# Reshaping a minibinder against TraA

The target is TraA, a plasmid transfer protein from an unclassified Embleya; the sequence may represent a single domain. Its site is a mostly helical stretch mixing hydrophobic and charged side chains.

Target sequence: MSNPILGDTELITDVALREYCDRARKAFRLLAIELNVSAEELQAFLKEVPDPPAGSGFSPSHKRARLIAGHVRTAADASQHAAASMVRAWRSFERQYELEMNPTKKKSARAFGFEGN

Starting binder, 93 residues: DALVDIAVEALEKLFDAAEDIRKANGEDVDDYSELYLKRLRAVEKVERRNGNLDDDQRAVIDKQKEKLIKEGMKLDPDFAKKYAALAADDDDD

Computed backbone of the complex, before any changes:
Amino acid sequence: MSNPILGDTELITDVALREYCDRARKAFRLLAIELNVSAEELQAFLKEVPDPPAGSGFSPSHKRARLIAGHVRTAADASQHAAASMVRAWRSFERQYELEMNPTKKKSARAFGFEGN
Amino acid sequence: DALVDIAVEALEKLFDAAEDIRKANGEDVDDYSELYLKRLRAVEKVERRNGNLDDDQRAVIDKQKEKLIKEGMKLDPDFAKKYAALAADDDDD
């Protein structure tokens, strides 16, 4: 029998938090690969643009293409790091709330719910 | 998924602008099938450089390849043959 004092007031569980972190990680990993594909396709296309005139103040097209694609690659790297941070967020939660997640250890009552116990 | 859709739309707009620049500089519009070959090579470069793709990431790569092949086939009926021959013989990074 469930505890009627606690009722259905729990809005977030450790299972729900784990699933959120995993979905966010997957989304950032997908964005990272999409941005890498975009960077390579963009560079391949832009380096075919004719070079600007001498004395115009603009670099050759292959250099301009690499600079622009480089910024997109930086965004892809940032998305990859965001994905890794979601893994760390879950692992940190798991470590910090080890007691609340393990039934053979001391329990603490909180607004945040824990499943499996 | 919304962020991925936004990125794809922005890329397509950038390709359209780059095509307009090439046309303004007098380049041959019939080069569109070769553009799709170059884009396919770029996608394969990402695939080769990322040896640890998971199933969802591989699906992104495969979907993009399929899209590029379909668009190339609209422009050149021999596109798939040209791509297959190029991928087998020419390891162009």
């Amino acid at each position: 029998m469930s505890n009627p004092i606690l009722g259905d007031t729990e809005l977030i569980t450790d299972v729900a938090l784990r699933e959120y972190c995993d979905r966010a990680r997957k989304a950032f990993r997908l964005l990272a690969i999409e941005l890498n594909v975009s960077a390579e396709e963009l560079q391949a296309f832009l380096k075919e643009v004719p070079d600007p005139p001498a004395g115009s103040g603009f670099s050759p097209s292959h250099k301009r293409a690499r600079l622009i694609a480089g910024h997109v690659r930086t965004a892809a790297d940032a998305s990859q790091h965001a994905a890794a941070s979601m893994v760390r967020a879950w692992r940190s939660f798991e470590r910090q709330y080890e007691l609340e997640m393990n039934p053979t250890k001391k329990k603490s009552a909180r607004a945040f719910g824990f499943e499996g116990n | 998924d919304a962020l991925v859709d936004i990125a794809v739309e922005a890329l397509e707009k950038l390709f359209d602008a780059a095509e307009d620049i090439r046309k303004a500089n007098g380049e041959d519009v019939d080069d569109y099938s070769e553009l799709y070959l170059k884009r396919l090579r770029a996608v394969e470069k990402v695939e080769r450089r990322n040896g640890n793709l998971d199933d969802d990431q591989r699906a992104v790569i495969d979907k993009q390849k399929e899209k590029l092949i379909k668009e190339g086939m609209k422009l050149d009926p021999d596109f798939a043959k040209k791509y297959a021959a190029l991928a087998a013989d020419d390891d162009d990074d």

The site runs from target R29 to P50 and faces binder helices 1, 2 and 3. All structures and binding outcomes here are computed predictions, not measurements. Each mutant is made from the incumbent, the best design so far, and compared with it. Substitutions always refer to the binder.

## Mutant 1

What follows from L to K at position 14 and E to R at 19 in helix 1, with L to F at 35 in helix 2?

Predicted affinity is about the same, so the starting design stays. Position 14 trades hydrophobic contact with target L42 for a salt bridge to target E34. Position 19 lets go of target F45, while position 35 still touches it. Gains and losses may cancel.

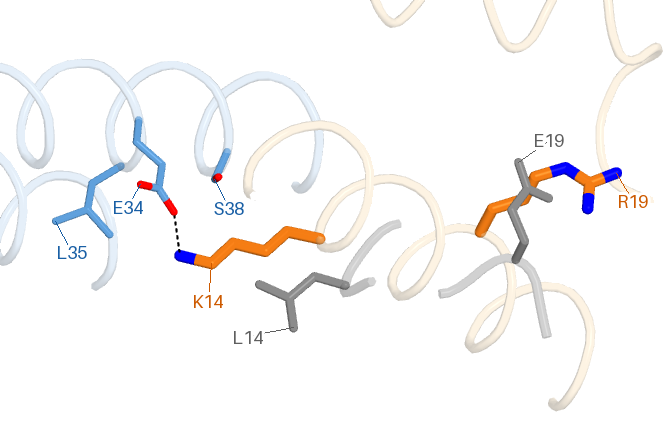
L to K at 14 and E to R at 19 near target E34, L35 and S38, with the old binder laid onto the new pose (old side chains gray, new orange, target blue). These views use one predicted model apiece and draw its polar contacts as dashes; only those that persist from model to model count as bonds in the text.

## Mutant 2

How does the binder fare with V to K at position 8, L to Y at 11, N to A at 25 and R to H at 39?

It comes out behind in the prediction, with no reliable placement on the target. In helix 1, V8 and L11 lay against target E34 and S38, and N25 grazed target P50. Histidine, shorter and mostly neutral, probably cannot keep the salt bridge from helix 2's R39 to target E41.

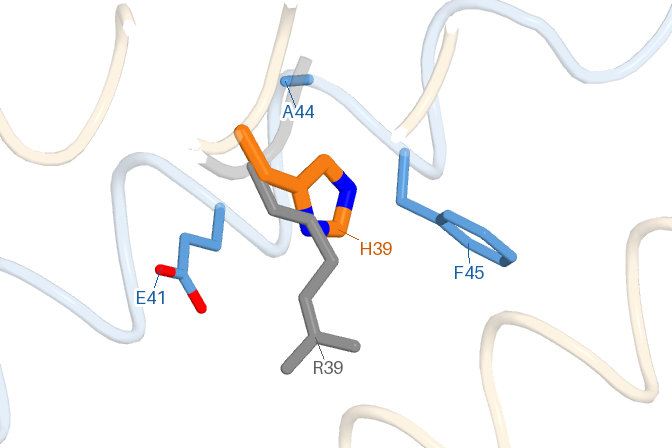
R to H at 39, with target E41, A44 and F45.

## Mutant 3

What about V to A at position 8 in helix 1, with L to F at 68 in helix 3?

The pair is predicted to impair binding, and the pose becomes uncertain. V8 rested on target E34, while L68 only brushed target E41. A bulky ring might crowd that glutamate, but the contacts do not settle the cause.

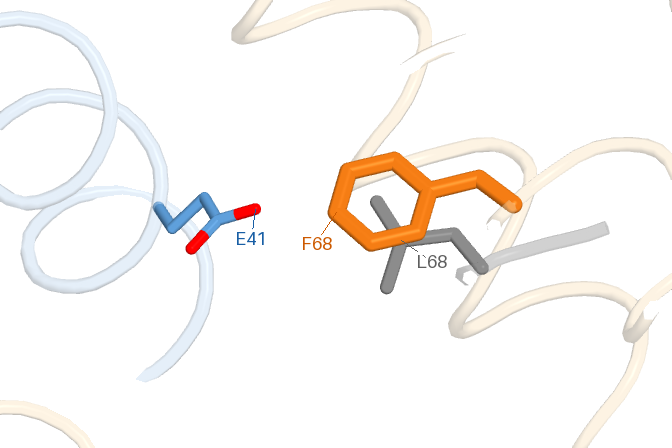
L to F at 68, beside target E41.

## Mutant 4

Consider F to N at position 15, R to S at 22, N to M at 50 and Q to A at 57: what happens?

Predicted affinity is far lower, and no dependable complex emerges. In helix 1, F15 covered target E41, L42 and F45, and R22 also met F45. Loop residue N50 touched target I33, and helix 3's Q57 hydrogen-bonded to target R29. Small replacements plausibly sacrifice both hydrophobic coverage and those hydrogen bonds.

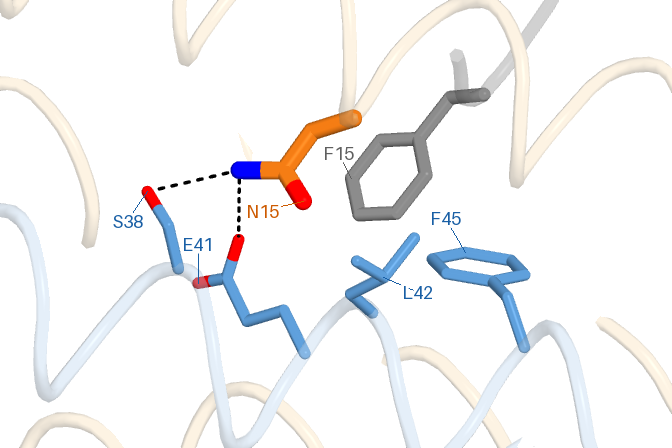
F to N at 15, with target S38, E41, L42 and F45.

## Mutant 5

What is the effect of F to Y at position 15, E to I at 19, R to F at 22 and D to F at 56?

This mutant is less likely to bind, by the model, and its position is unresolved. The three helix 1 residues all touched target F45; D56 in helix 3 skimmed target K26 and L30. Tyrosine's hydroxyl may be awkward to bury, though no substitution is isolated.

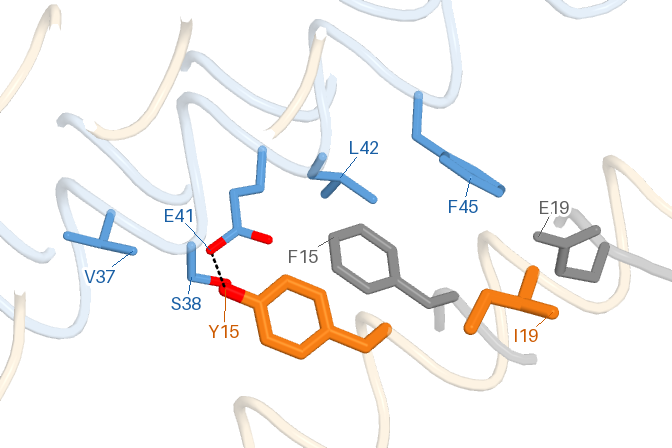
F to Y at 15 and E to I at 19, with target V37, S38, E41, L42 and F45.

## Mutant 6

Where do F to I at position 15, V to I at 43, R to L at 49 and L to P at 68 lead?

The mutant falls far behind in the prediction and lacks a trustworthy pose. It gives up the ring at 15 and the charge with which helix 2's R49 paired with target E40. Binder V43 and L68 both bordered target E41, and proline could also disrupt helix 3.

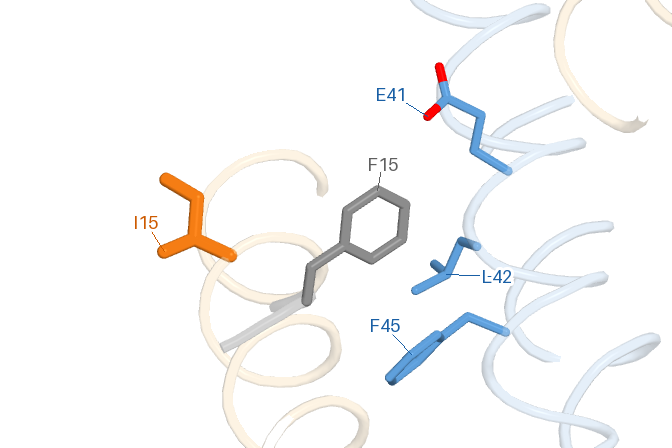
F to I at 15, laid onto the earlier design's pose, with target E41, L42 and F45.

## Mutant 7

How do L to Q at position 3, L to F at 35 and K to L at 45 play out?

They are predicted to impair binding severely, leaving no clear docking arrangement. Helix 1's L3 met target L31, and helix 2's K45 formed a salt bridge with target E40. Mutant 1 tolerated F35 against target F45, so suspicion falls more on the polar glutamine or the lost charge.

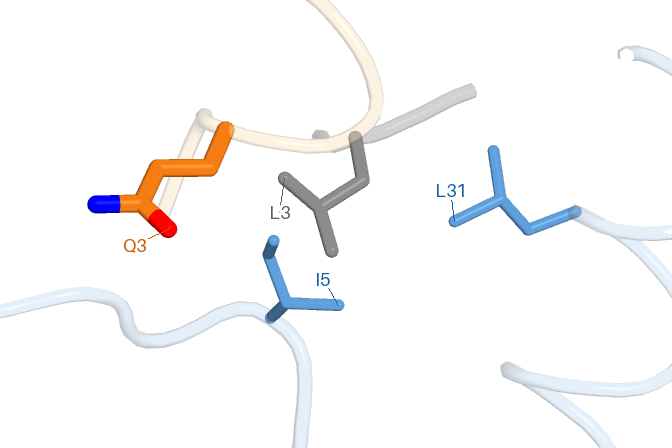
L to Q at 3, with target I5 and L31.

## Mutant 8

What results from F to L at position 15, R to M at 22, L to Q at 35 and A to V at 42?

Predicted affinity is much lower, with no convincing pose. The first three positions surrounded target F45, which a smaller residue at 15 and a polar one at 35 may cover poorly. A42 in helix 2 sat against target E40 and E41, where valine might not fit.

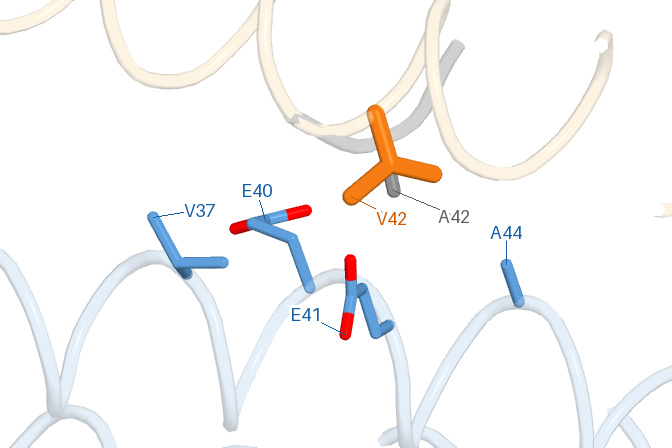
A to V at 42, with target V37, E40, E41 and A44.

## Mutant 9

And F to L at position 15, E to R at 19, N to S at 25 and L to K at 35?

This set comes out behind in the prediction and cannot be placed reliably. Positions 15, 19 and 35 all contacted target F45; position 25 was peripheral. Every mutant lacking F15 has fared worse, suggesting that its flat, nonpolar ring matters, although it was never changed alone.

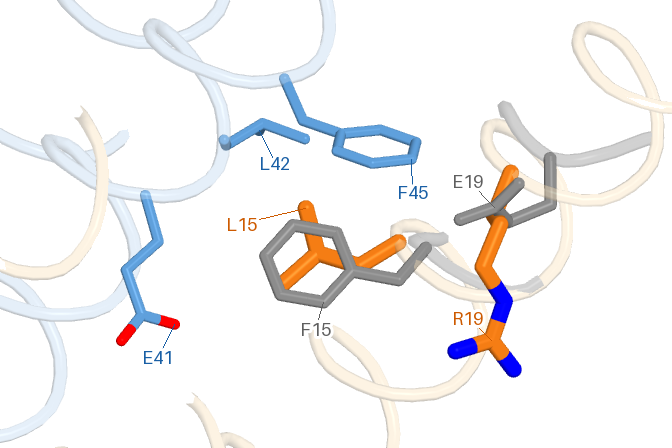
F to L at 15 and E to R at 19, with target E41, L42 and F45.

## Mutant 10

What happens with R to Q at position 39 in helix 2 and L to D at 53 in the following loop?

The mutant is far less likely to bind, by the model, and its pose is doubtful. Glutamine cannot supply the charge that R39 offered target E41, and aspartate puts a charge where L53 touched hydrophobic target I33. Either could be costly.

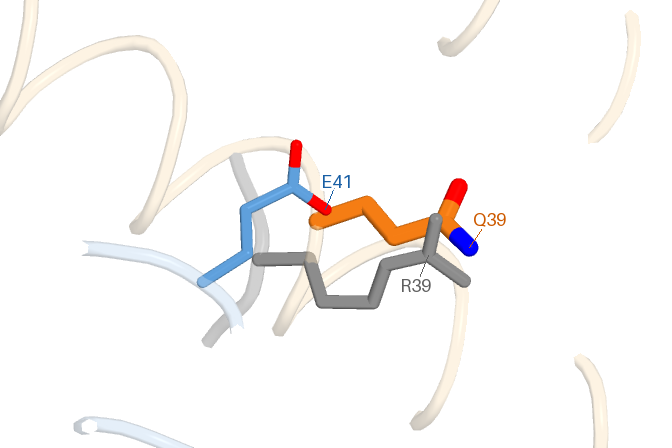
R to Q at 39, laid onto the earlier design's pose, with target E41.

## Mutant 11

How does the design respond to D to N at position 1, at the chain's tip, and Q to R at 64 in helix 3?

Predicted affinity is higher, and this becomes the incumbent. Q64 hydrogen-bonded to target E41; arginine forms salt bridges with target E34 and E41 and lies against V37. A long, positive side chain seems suited to this acidic patch. Binder N1 also gains contact with target A27, so credit may be shared.

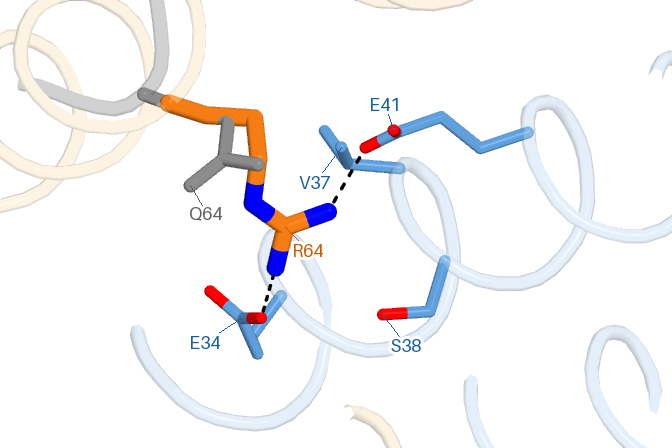
Q to R at 64, with target E34, V37, S38 and E41.

## Mutant 12

What comes of L to V at position 3, R to F at 22, E to R at 27 and L to V at 35?

The combination is predicted to improve binding and is carried forward. F22 and V35 retain contact with target F45 and add target E48, with F22 also keeping V49. An aromatic ring plausibly suits that largely hydrophobic patch. Neither V3 nor loop residue R27 touches the target steadily.

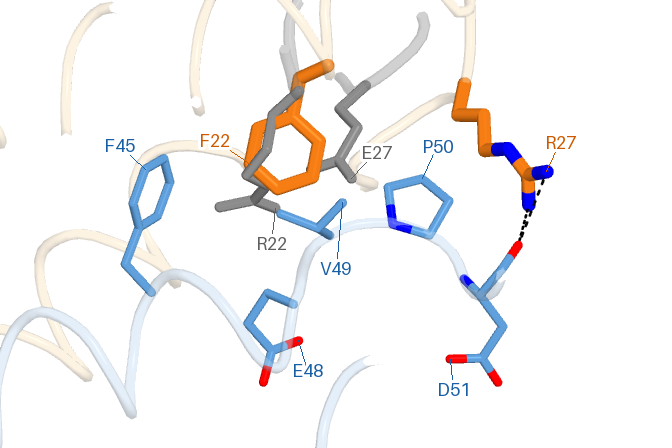
R to F at 22 and E to R at 27, with target F45, E48, V49, P50 and D51.

## Mutant 13

How about E to L at position 19, R to L at 27, R to A at 39 and V to P at 46?

Predicted affinity is lower. The new leucines at 19 and 27 reach target F45 and E48, respectively, but position 39 loses its salt bridge to target E41. Proline keeps valine's contacts with target N36, V37 and E40, yet may strain helix 2. Added contacts apparently fail to compensate.

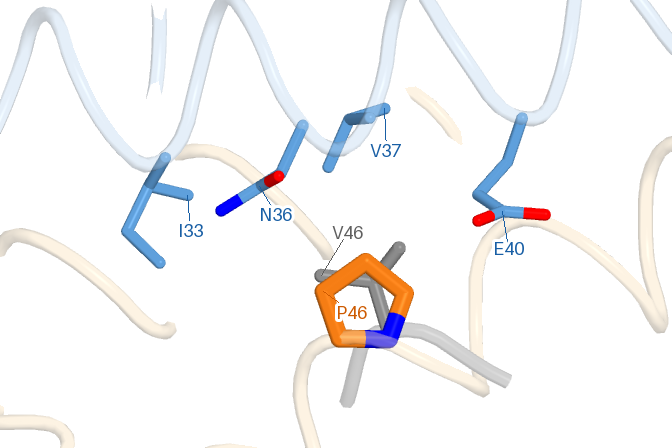
V to P at 46, with target I33, N36, V37 and E40.

## Mutant 14

What do A to S at position 18 in helix 1 and R to K at 49 in helix 2 do?

They leave the mutant behind in the prediction. Polar serine still meets target F45 but loses L46. Lysine keeps the positive charge without keeping the salt bridge to target E40, perhaps because its reach is shorter. Similar side chains need not be interchangeable.

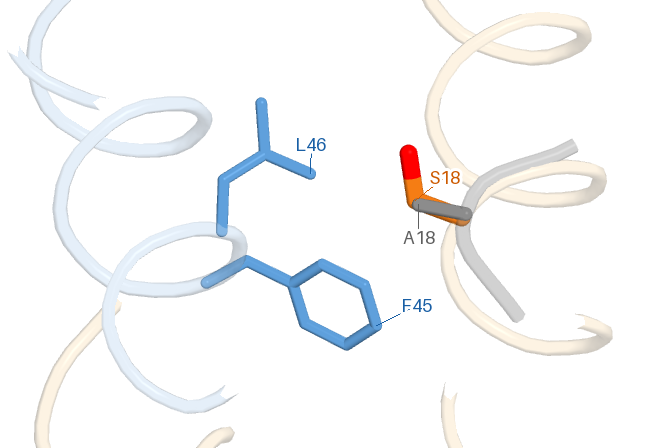
A to S at 18, with target F45 and L46.

## Mutant 15

What follows N to E at position 1, A to S at 18, K to Q at 45 and V to I at 46?

Binding is predicted to be greatly impaired, and no firm pose remains. Binder N1 touched target A27, and position 18 again turns polar beside target F45 and L46. Glutamine removes the charge paired with target E40, while isoleucine may crowd target N36 and V37. Their shares cannot be separated.

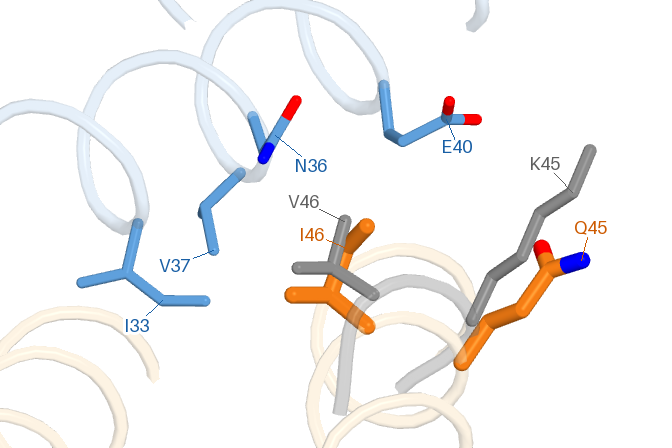
V to I at 46 and K to Q at 45, with target I33, N36, V37 and E40.

## Mutant 16

How do R to E at position 27, A to G at 42 and R to Q at 64 compare with the incumbent?

The mutant is less likely to bind, by the model. Position 64 exchanges its salt bridges to target E34 and E41 for a hydrogen bond to E41, which supports the reading of mutant 11. Glycine also loosens contact with target E40 and may destabilize helix 2. Position 27 makes no steady contact either way.

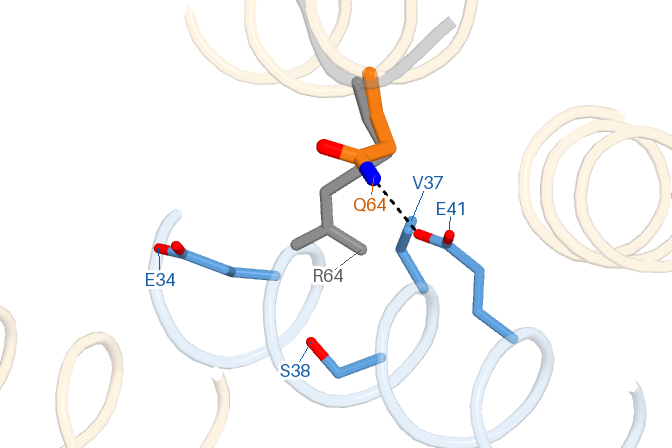
R to Q at 64, with target E34, V37, S38 and E41.

## Mutant 17

Within helix 1, what is the effect of V to A at position 8, L to M at 11 and L to M at 14?

The mutant comes out ahead in the prediction and replaces the incumbent. The methionines keep the leucines' partners, target S38 and L42, while alanine withdraws somewhat from target E34. Flexible side chains may let the helix settle better, but these contacts hardly explain the gain. Alanine at 8, also in mutant 3, is evidently acceptable here.

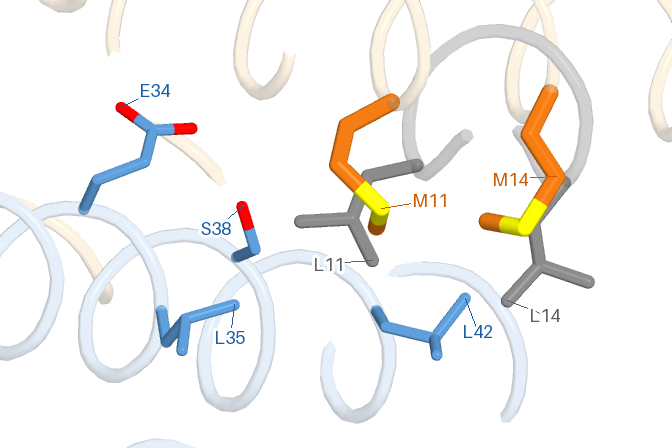
L to M at 11 and 14, with target E34, L35, S38 and L42.

## Mutant 18

What happens with A to I at position 18, R to G at 27, Y to L at 32 and V to I at 60?

Predicted affinity is higher, making this the incumbent. I18 extends from target F45 to L42 and L46, plausibly filling hydrophobic space that alanine and serine cannot. Glycine gives up hydrogen bonds to the backbone of target P50 and D51, but removes a positive charge near the target's own R64. In helix 2, L32 stays on target F45; in helix 3, position 60 shifts from target I33 and E34 to L30.

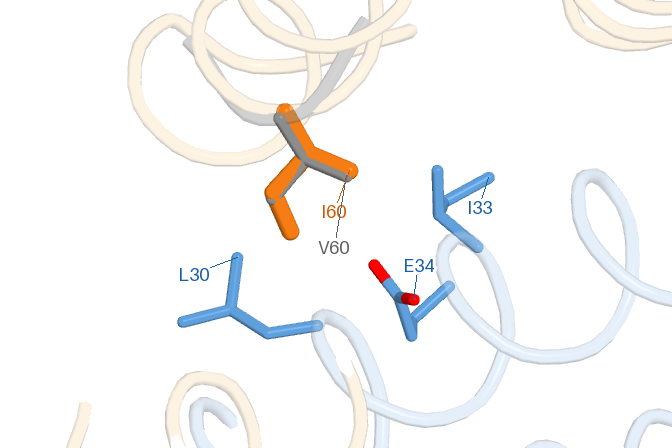
V to I at 60, with target L30, I33 and E34.

## Mutant 19

What results from A to Y at position 42, K to Y at 45 and I to V at 60?

These substitutions are predicted to impair binding. Y42 spreads from target E40 to Q43, A44 and K47, and Y45 rests on E40, but binder R49 loses its salt bridge to that glutamate. The rings may displace it. Position 60 also leaves target L30 and returns to I33 and E34.

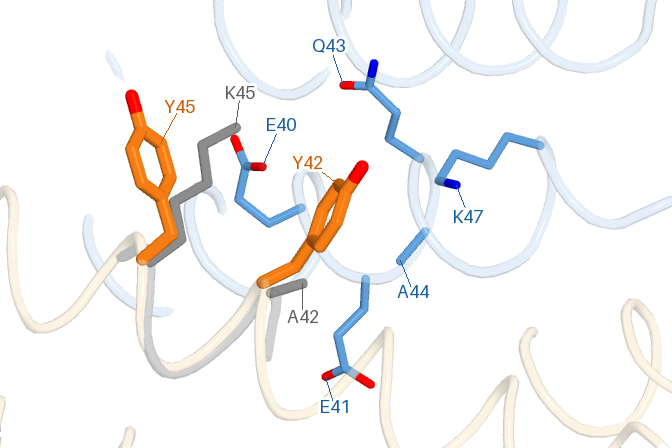
A to Y at 42 and K to Y at 45, with target E40, E41, Q43, A44 and K47.

## What this target wants from a binder

Mutant 18 is the best design overall, carrying forward the substitutions of mutants 11, 12 and 17. Its predicted affinity is far higher than the starting design's, and its modelled interface is confident.

Final sequence: NAVVDIAAEAMEKMFDAIEDIFKANGGDVDDLSEVYLKRLRAVEKVERRNGNLDDDQRAIIDKRKEKLIKEGMKLDPDFAKKYAALAADDDDD

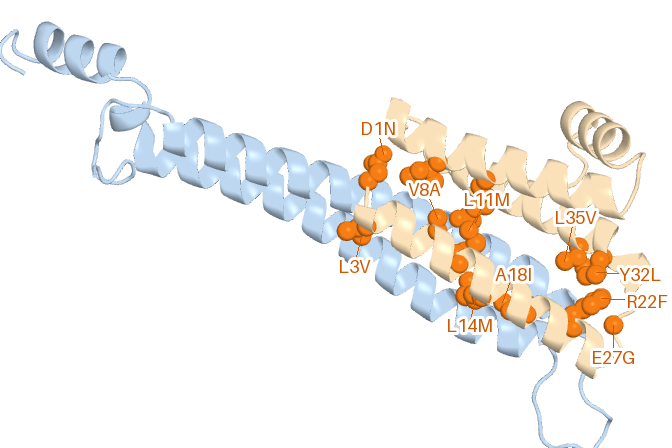
The final complex, with the target pale blue, the binder pale orange and side chains that differ from the start as orange spheres.

The predictions favor hydrophobic coverage of target L42, F45, L46 and V49. Binder F15 and I18 sit at its center, supported by M14, F22, L32 and V35. At the other end, binder V4, L53, I60 and I61 cover target L30, L31 and I33, while D54 and Q57 offer polar partners to target R29.

They also favor long, positive side chains facing the target's glutamates: binder R64 for E34 and E41, R39 for E41, R49 for E40 and K38 for E48. In helix 2, the leading designs keep compact A42 and V46, along with K45.

The predictions argue against replacing F15, making position 18 polar, giving up the arginines at 39, 49 or 64, crowding target E40 with rings, or putting proline into the contacting helices. Since substitutions always came in groups, each of these preferences remains an inference.